# Designing a minibinder against the antitoxin YezG

Our target is YezG, a bacterial antitoxin from the Eubacteriales, and the sequence we use may represent just one domain of it. The site lies where a helix near the start of the chain meets a β-sheet with an exposed edge. Everything we say about binding is estimated from computed structures, and none of it has been tested experimentally.

Here is the target: MIDESKLTKYYSEIAGKLDEIIPVKWDKISMYAEEVGDVSSVSFYYYTDNCMELHHSGDISEEYNVDEEIFDSLTDELIAINKKLWLEFRNAGESTWCSLTFNLDCNWKFKAKFAYERDNEIGRLEREIRWAYDELGIVPEDEYERELLEEYLKEQGKSL

And here is our 64-residue starting binder: MMTRLELLRRAAEIVIERMREEGKADEDFGIEVDENGEITFYGSMEQAAEAPVLFEEILRELEQ

Predicted structure:
């Protein structure tokens, strides 16, 4: 049986950690976390300036001149919280999710989306590209990444 | 015989109804099941923590 009080705790800790990692005032956050075998990963997008500016977590160190070791340590802490949430589902004797989407707005309202299946024939980058488009409408600036997205959409009968 | 997707959607409906009956659902609470069987719980953190617990319980009952 999943422990409701632990889920509430971990949701709060995820939100608090995201707020700590982002060095500026934000309007919305969308986090993507994966648990694949023994590998855990996380990235997120966030919006600033009344949702006029979009940012990726991977650019925080360079964009705001944040010490990279500090950023990495905070990211590791976020990964650890996501793993505890994942283990709560796993330890309940149920099948557990492969990825988590965590959306949070500045009024601290949120959604948690759990995906139990993953396309294992593509890599982590390509999964994130598909996720970012489906969740946020983001089109990569990099030409190679954009071509990957275009092929994905073509398979769905869509185009950019 | 219900498909897997139909089963998930029925479980979501039952959870929403029960939470409304208990006064724990408001206009911001919801559960969505997409075409791929991905499940979204949204609302307050307390609602999104309680709903998965109830969802698994109900789903287990429906599969019997």
């Amino acid at each position: 049986m999943i422990d409701e009080s632990k889920l509430t705790k971990y949701y709060s800790e995820i939100a608090g950690k995201l707020d700590e990692i982002i060095p500026v005032k934000w309007d919305k956050i969308s986090m993507y976390a994966e648990e694949v075998g023994d590998v855990s990963s996380v990235s997120f997008y966030y919006y600033t300036d009344n949702c006029m500016e979009l940012h990726h977590s991977g650019d925080i160190s360079e964009e705001y001149n944040v010490d990279e070791e500090i950023f990495d340590s905070l990211t590791d802490e976020l990964i650890a919280i996501n793993k505890k949430l994942w283990l709560e589902f796993r330890n309940a004797g149920e099948s557990t999710w492969c990825s988590l989407t965590f959306n949070l707005d500045c009024n601290w309202k949120f959604k948690a989306k759990f995906a139990y299946e993953r396309d294992n024939e593509i890599g982590r980058l390509e999964r994130e590209i598909r996720w970012a488009y489906d969740e946020l409408g983001i089109v990569p600036e990099d030409e190679y990444e954009r071509e990957l997205l275009e092929e994905y959409l073509k398979e769905q009968g869509k185009s950019l | 015989m219900m498909t897997r997707l139909e089963l998930l959607r029925r479980a979501a409906e039952i959870v929403i109804e029960r939470m409304r009956e208990e006064g724990k659902a408001d206009e911001d609470f919801g559960i969505e099941v997409d075409e791929n069987g991905e499940i979204t719980f949204y609302g307050s953190m307390e609602q999104a923590a309680e709903a998965p617990v109830l969802f698994e319980e109900i789903l287990r009952e429906l599969e019997q």

The binder lays its second strand alongside the target's sheet, pairing backbone to backbone with Phe110, Ala112 and Phe114. Its second helix then crosses the target's Leu7, Thr8 and Tyr11. In each round, a script makes one or more replacements in the binder, and we compare the result with the parent, the best design up to that point.

## Round 1: Position 44

We begin by changing serine 44 to glutamate. The serine sits in the loop between the binder's pairing strand and second helix, just grazing the target's Phe110.

Predicted binding is much weaker, and the model cannot place the binder reliably. Perhaps this short turn accommodates a long, charged side chain poorly. We keep the starting design.

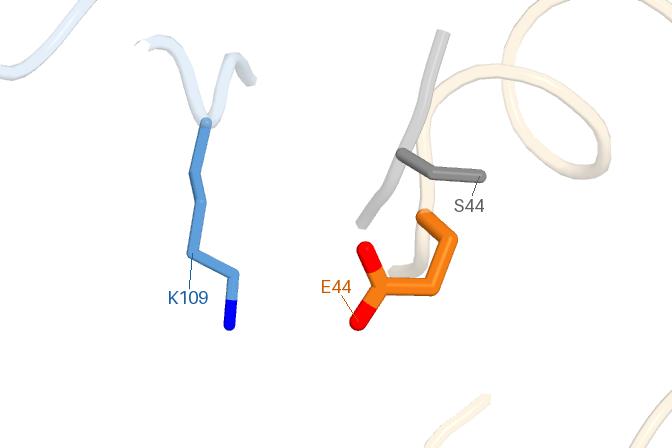
Binder serine 44 to glutamate beside target Lys109, with the old side chain in gray, the new one in orange and the target in blue. Throughout, dashed lines are the polar contacts of just the one model drawn; some don't hold up in repeat predictions, and the text doesn't count them.

## Round 2: Positions 38 and 45

Next come glutamate 38 to tryptophan and methionine 45 to phenylalanine. On the strand, Glu38 rests against the target's Lys113 and Ala115, forming a salt bridge with the lysine. On the helix, Met45 contacts the target's Tyr11, Ser12, Trp108 and Phe110.

The pair is inferior by the score, and no dependable pose emerges. Either ring might be hard to fit, but we cannot separate their effects, and neither is kept.

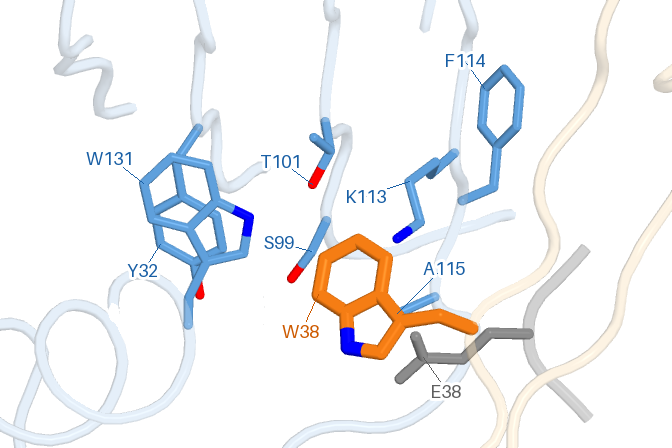
Binder glutamate 38 to tryptophan, near target Lys113, Phe114, Ala115 and Trp131.

## Round 3: Position 41

Now we change phenylalanine 41 to tyrosine. This strand residue hydrogen-bonds through its backbone to the target's Ala112 and leans on Phe114.

Predicted binding is much stronger, so this becomes the parent. The contacts are unchanged and do not explain the gain. One possibility is that the hydroxyl suits a partly exposed position while the ring preserves the packing.

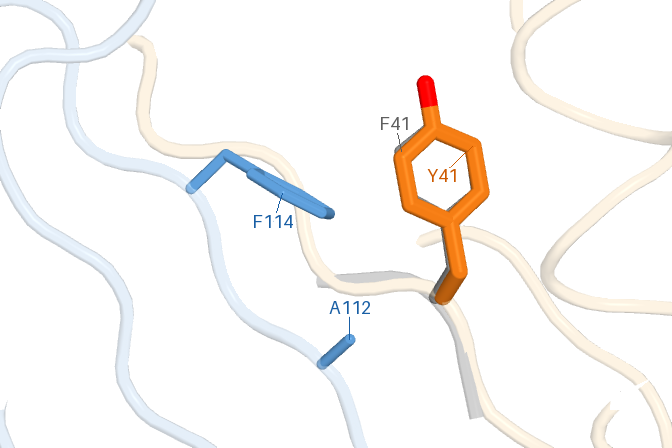
Binder phenylalanine 41 to tyrosine, with target Ala112 and Phe114.

## Round 4: Positions 39, 41, 48 and 50

Here we take isoleucine 39 to tryptophan, tyrosine 41 to tryptophan, alanine 48 to arginine and glutamate 50 to glutamine. Ile39 and Tyr41 pair with the target's strand and touch its Tyr116 and Phe114, respectively. Ala48 meets the target's Tyr11 and Phe110, and Glu50 lies against its Glu4.

This variant is far inferior by the score, with no trustworthy placement, and we drop it. Three of the side chains grow at once, so crowding is plausible, though we cannot say where.

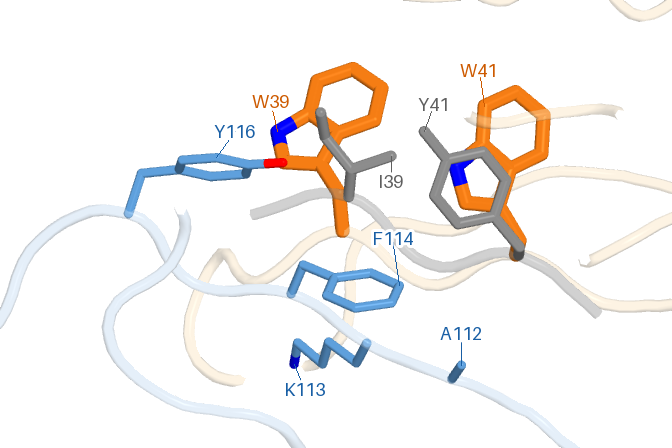
Binder isoleucine 39 and tyrosine 41, each changed to tryptophan and laid onto the parent's pose, by target Ala112, Lys113, Phe114 and Tyr116.

## Round 5: Position 45

Consider methionine 45 to proline. In this parent, the methionine reaches from the start of the helix to the target's Tyr11, Ser12 and Phe110.

Predicted binding becomes much weaker, and the pose is uncertain. Proline probably lacks the reach to cover this patch, and it may also constrain the backbone awkwardly. The parent stands.

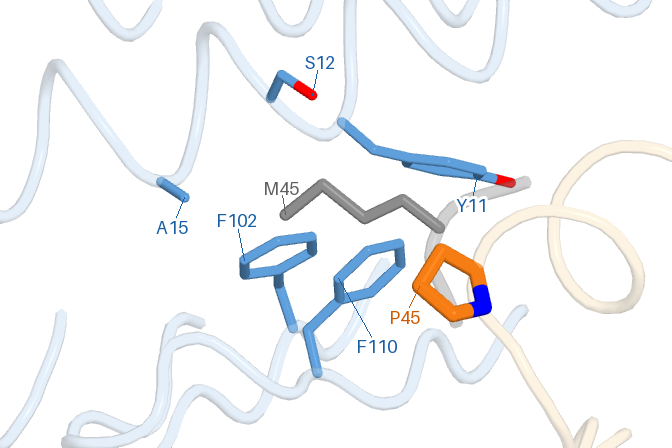
Binder methionine 45 to proline, facing target Tyr11, Ser12, Ala15, Phe102 and Phe110.

## Round 6: Positions 38 and 44

We combine glutamate 38 to lysine with serine 44 to alanine. Glu38 bridges to the target's Lys113 but also sits near its negatively charged Glu135, while Ser44 only brushes the target's Phe110.

By the score, the result is far inferior, and the binder finds no convincing position. A lysine could repel the target's Lys113, although losing the loop's hydroxyl might matter too. We keep neither replacement.

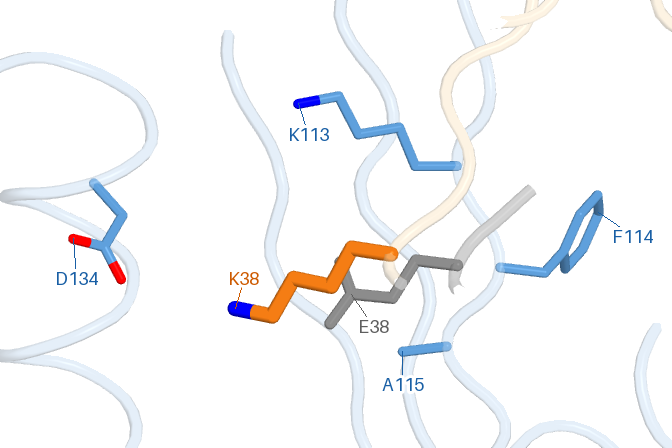
Binder glutamate 38 to lysine, near target Lys113, Phe114, Ala115 and Asp134.

## Round 7: Positions 38, 45, 46 and 50

This round takes glutamate 38 to threonine, methionine 45 to tryptophan, glutamate 46 to aspartate and glutamate 50 to phenylalanine. Glu38 has its salt bridge to the target's Lys113. Along the helix, Met45 covers the target's Tyr11, Ser12 and Phe110, Glu46 touches its Thr8, and Glu50 its Glu4.

We get much weaker predicted binding and no reliable complex to inspect, so the parent stays. Tryptophan may be too large for position 45, but any of the four could contribute.

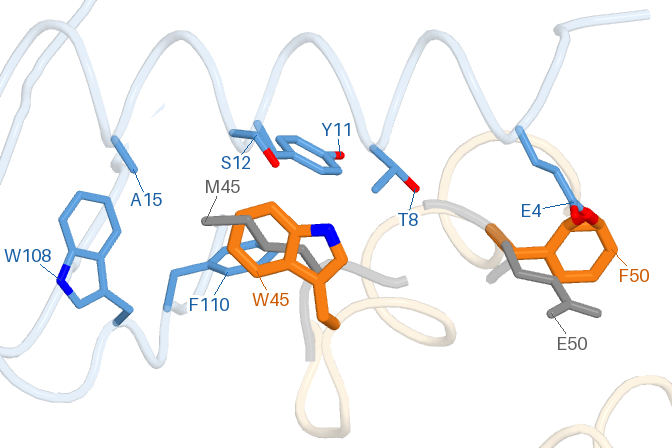
Binder methionine 45 to tryptophan and glutamate 50 to phenylalanine, with target Glu4, Thr8, Tyr11, Trp108 and Phe110.

## Round 8: Position 42

What about tyrosine 42 to glutamate? The tyrosine, at the end of the pairing strand, lies against the target's Lys111.

Predicted binding is stronger, and we carry the replacement forward. Glu42 still rests on that lysine. No salt bridge appears, but a negative charge beside a positive one is a reasonable explanation.

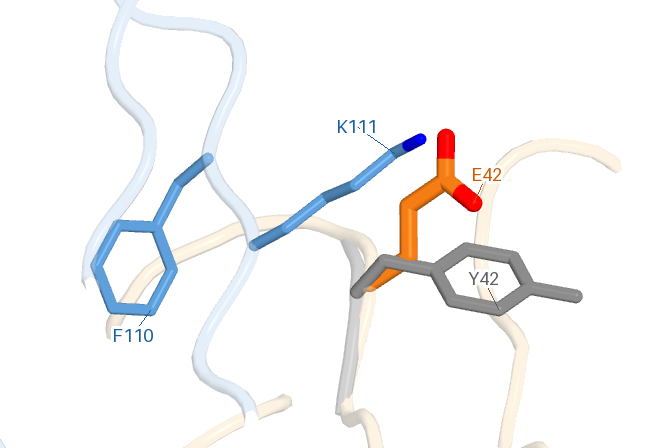
Binder tyrosine 42 to glutamate, next to target Phe110 and Lys111.

## Round 9: Position 1

At the binder's N-terminus we change methionine 1 to glycine. The methionine makes no consistent contact with the target.

Predicted binding is essentially unchanged. The glycine makes no lasting contact either, which probably explains the indifference, and the parent keeps its methionine.

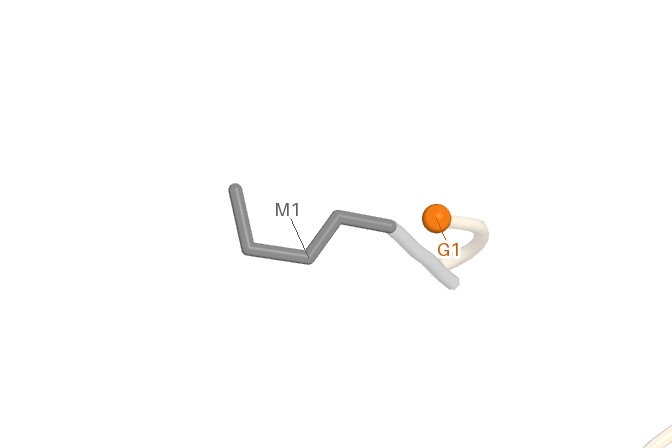
Binder methionine 1 to glycine, with no target residue close enough to draw.

## Round 10: Positions 38, 42, 43 and 57

We now try glutamate 38 to methionine, glutamate 42 to leucine, glycine 43 to phenylalanine and glutamate 57 to aspartate. Glu38 and Glu42 face the target's Lys113 and Lys111. Gly43 makes a backbone hydrogen bond with the target's Phe110, and Glu57, on the helix, touches its Met1.

The combination is far inferior by the score and cannot be positioned with confidence. It removes two acids from beside lysines and puts a ring where the turn may need glycine's flexibility. Either could hurt, and we discard the set.

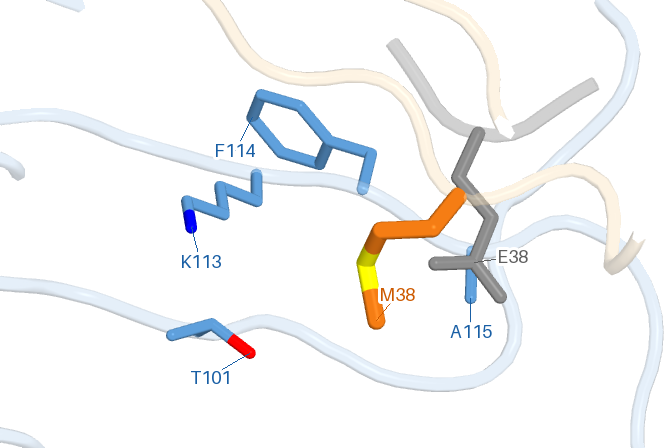
Binder glutamate 38 to methionine, with target Thr101, Lys113, Phe114 and Ala115.

## Round 11: Positions 38, 39, 52 and 60

The replacements are glutamate 38 to leucine, isoleucine 39 to tyrosine, proline 52 to asparagine and arginine 60 to glycine. Glu38 and Arg60 form salt bridges with the target's Lys113 and Glu94. Ile39 touches the target's Tyr116, and Pro52 sits against its Leu7 and Phe89.

Predicted binding is much weaker, so we stay with the parent. There are new contacts: Leu38 and Tyr39 both pack against the target's Phe114, and Asn52 hydrogen-bonds to its Tyr11. But both salt bridges vanish, as does one from binder Asp34 to target Lys113. The backbone hydrogen bonds from binder Gly43 and Ala48 go too, suggesting that the binder has shifted and given up more than it gains.

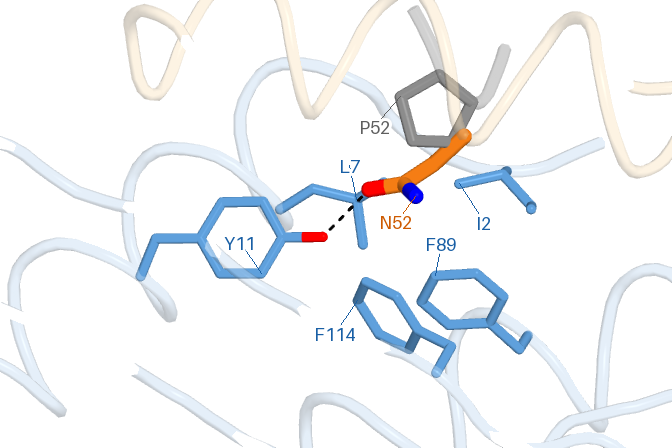
Binder proline 52 to asparagine, among target Ile2, Leu7, Tyr11, Phe89 and Phe114.

## Round 12: Position 45

We turn to methionine 45 to valine. Here the methionine touches the target's Tyr11, Ser12, Trp108 and Phe110.

The variant is inferior by the score and is set aside. Valine holds on to the target's Tyr11 and Phe110 and picks up Thr8, but loses Ser12 and Trp108, while binder Glu46 loses Thr8. As with proline, a short side chain probably leaves this patch underfilled.

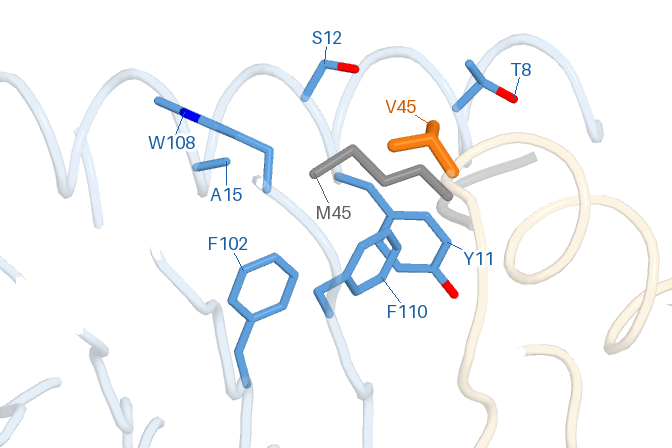
Binder methionine 45 to valine, with target Thr8, Tyr11, Ser12, Trp108 and Phe110.

## Round 13: Positions 34, 42, 48 and 49

This time we take aspartate 34 to valine, glutamate 42 to arginine, alanine 48 to methionine and alanine 49 to glutamine. Asp34, on the first strand, bridges to the target's Lys113, and Glu42 meets its Lys111. Ala48 touches the target's Tyr11 and Phe110, and Ala49 nestles among its Glu4, Leu7, Thr8 and Tyr11.

Much weaker predicted binding follows, without a credible pose. Arginine may repel the target's Lys111, and the longer helix residues may hold the surfaces apart, but neither idea is tested alone. The parent remains.

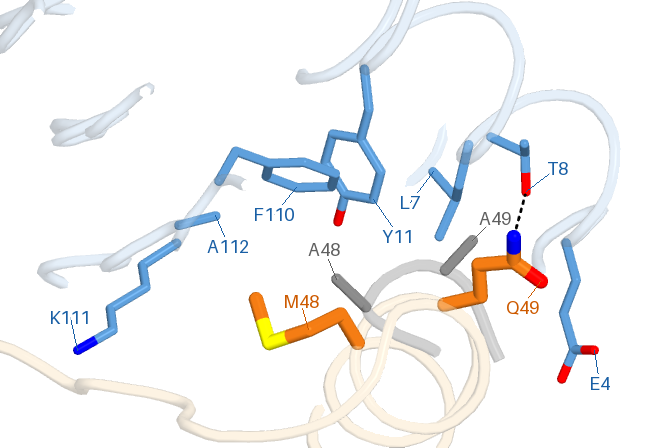
Binder alanine 49 to glutamine and alanine 48 to methionine, against target Leu7, Thr8, Tyr11 and Phe110.

## Round 14: Positions 38, 44, 48 and 56

Our next set is glutamate 38 to valine, serine 44 to threonine, alanine 48 to valine and glutamate 56 to histidine. Glu38 bridges to the target's Lys113 near Glu135, and Ser44 skims its Phe110. Ala48 meets the target's Tyr11 and Phe110, while Glu56 rests against its like-charged Glu94.

This design is superior by the score, and all four replacements enter the parent. Val38 packs against the target's Lys113 and Ala115, Thr44 and Val48 keep the earlier contacts, and His56 touches the target's Ile2 and Glu94. Removing two acid-to-acid encounters may help, as may valine's preference for strands, though no single replacement can take the credit.

Notice that both salt bridges to the target's Lys113 are gone, so they appear dispensable. Binder Glu46 and Pro52 also lose touch with target Thr8 and Phe89.

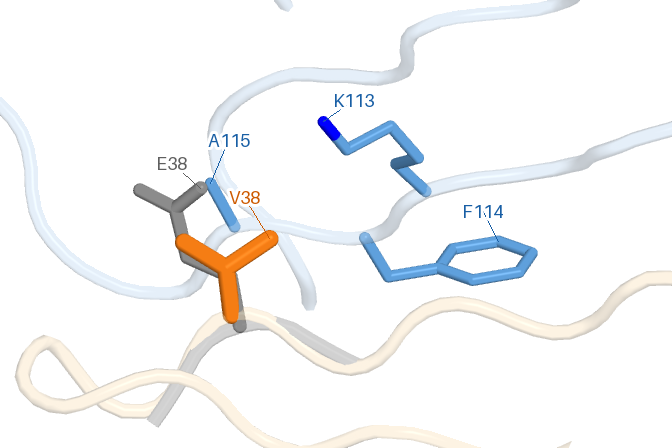
Binder glutamate 38 to valine, beside target Lys113, Phe114 and Ala115.

## Round 15: Position 39

Now take isoleucine 39 to valine. The isoleucine pairs with the backbone of the target's Phe114 and packs against its Tyr116.

Predicted binding is weaker, so isoleucine stays. Valine preserves the backbone bond but no longer reaches the tyrosine. Binder His56 gains a hydrogen bond to that tyrosine and Pro52 regains the target's Phe89, yet these apparently do not make up for the lost packing.

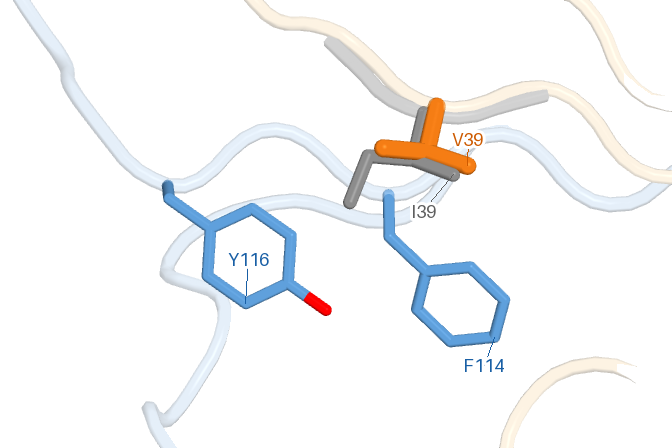
Binder isoleucine 39 to valine, with target Phe114 and Tyr116.

## Round 16: Positions 18 and 45

We pair arginine 18 to alanine with methionine 45 to phenylalanine. Arg18, in the first helix, has no persistent contact with the target, while Met45 touches the target's Tyr11, Ser12 and Phe110.

The result is stronger predicted binding and a new parent. Phe45 keeps those contacts and extends to the target's Ala15, Phe102 and Leu104. Binder Glu46 and Pro52 recover target Thr8 and Phe89, though binder Thr40 loses Lys111.

Ala18 stays clear of the target, so a better-filled hydrophobic pocket is the likely explanation, but it is not isolated. Remember that Phe45 also appears in the inferior variant of round 2, where the accompanying tryptophan or the different parent may account for the contrast.

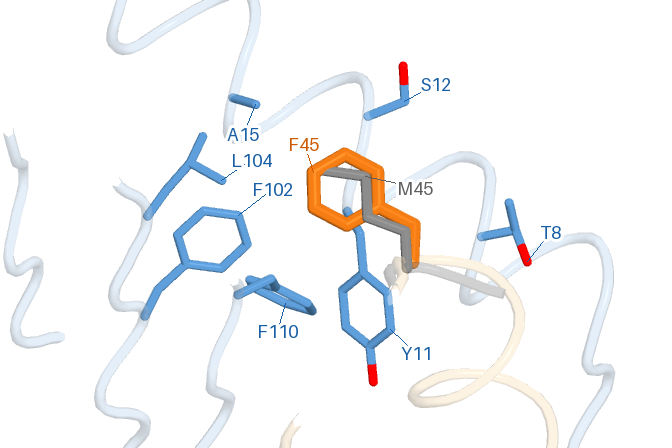
Binder methionine 45 to phenylalanine, among target Tyr11, Ser12, Ala15, Phe102, Leu104 and Phe110.

## Round 17: Position 50

We change glutamate 50 to leucine. This helix residue lies against the target's Glu4, placing two negative charges close together.

By the score, the two designs are about level. Leucine keeps the contact without the like charge, so that repulsion probably costs little. The parent is retained.

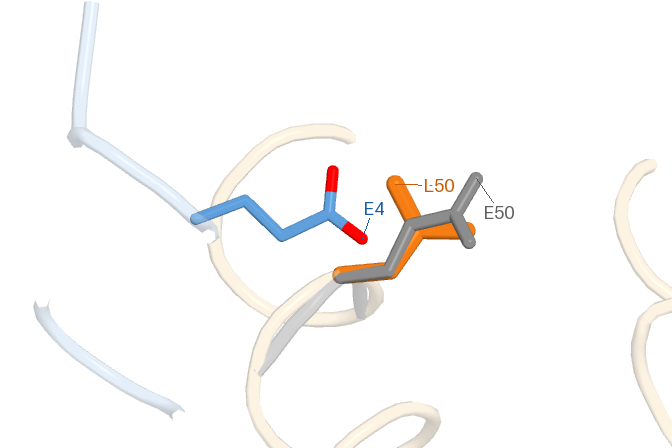
Binder glutamate 50 to leucine, next to target Glu4.

## The resulting design

The best design overall comes from round 16: MMTRLELLRRAAEIVIEAMREEGKADEDFGIEVDENGVITYEGTFEQVAEAPVLFHEILRELEQ

It carries Tyr41, Glu42, Val38, Thr44, Val48, His56, Ala18 and Phe45. Its predicted binding is much stronger than the starting binder's, and its interface is modeled with confidence.

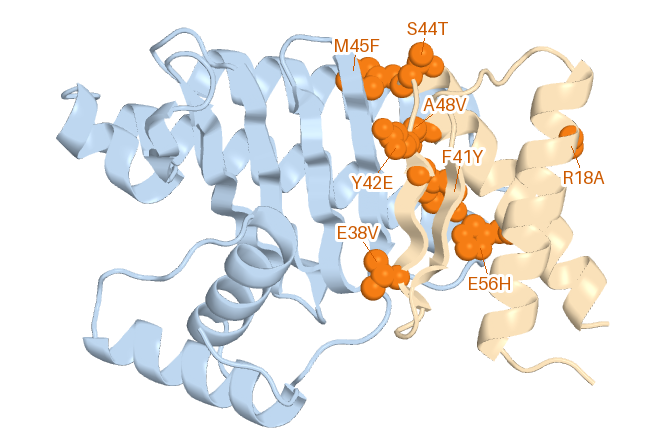
The final complex, with the target in pale blue, the binder in pale orange and the side chains that differ from the start as orange spheres.

## What YezG wants from a binder

First, the predictions favor a strand whose backbone pairs with the target's Phe114, Ala112 and Phe110 through binder positions 39, 41 and 43. They prefer isoleucine to valine at 39, reaching the target's Tyr116, and tyrosine to phenylalanine at 41. At 42, they favor glutamate beside the target's Lys111. Valine can serve at 38 without a salt bridge, and the turn works with glycine at 43 and serine or threonine at 44.

Second, they favor a helix that sets a sizable hydrophobic side chain at 45 into the pocket around the target's Tyr11, Phe102 and Phe110, with phenylalanine in the best design. Compact residues at 48, 49 and 52 fit against the target's first helix. Farther along, binder His56 and Arg60 meet the target's Glu94, while position 50 accepts glutamate or leucine.

The clearest things to avoid are glutamate at 44, proline or valine at 45, and shortening 39. The predictions also lean against positive charges facing the target's lysines and bulky residues at 43, 48 and 49, though that evidence comes only from combined replacements.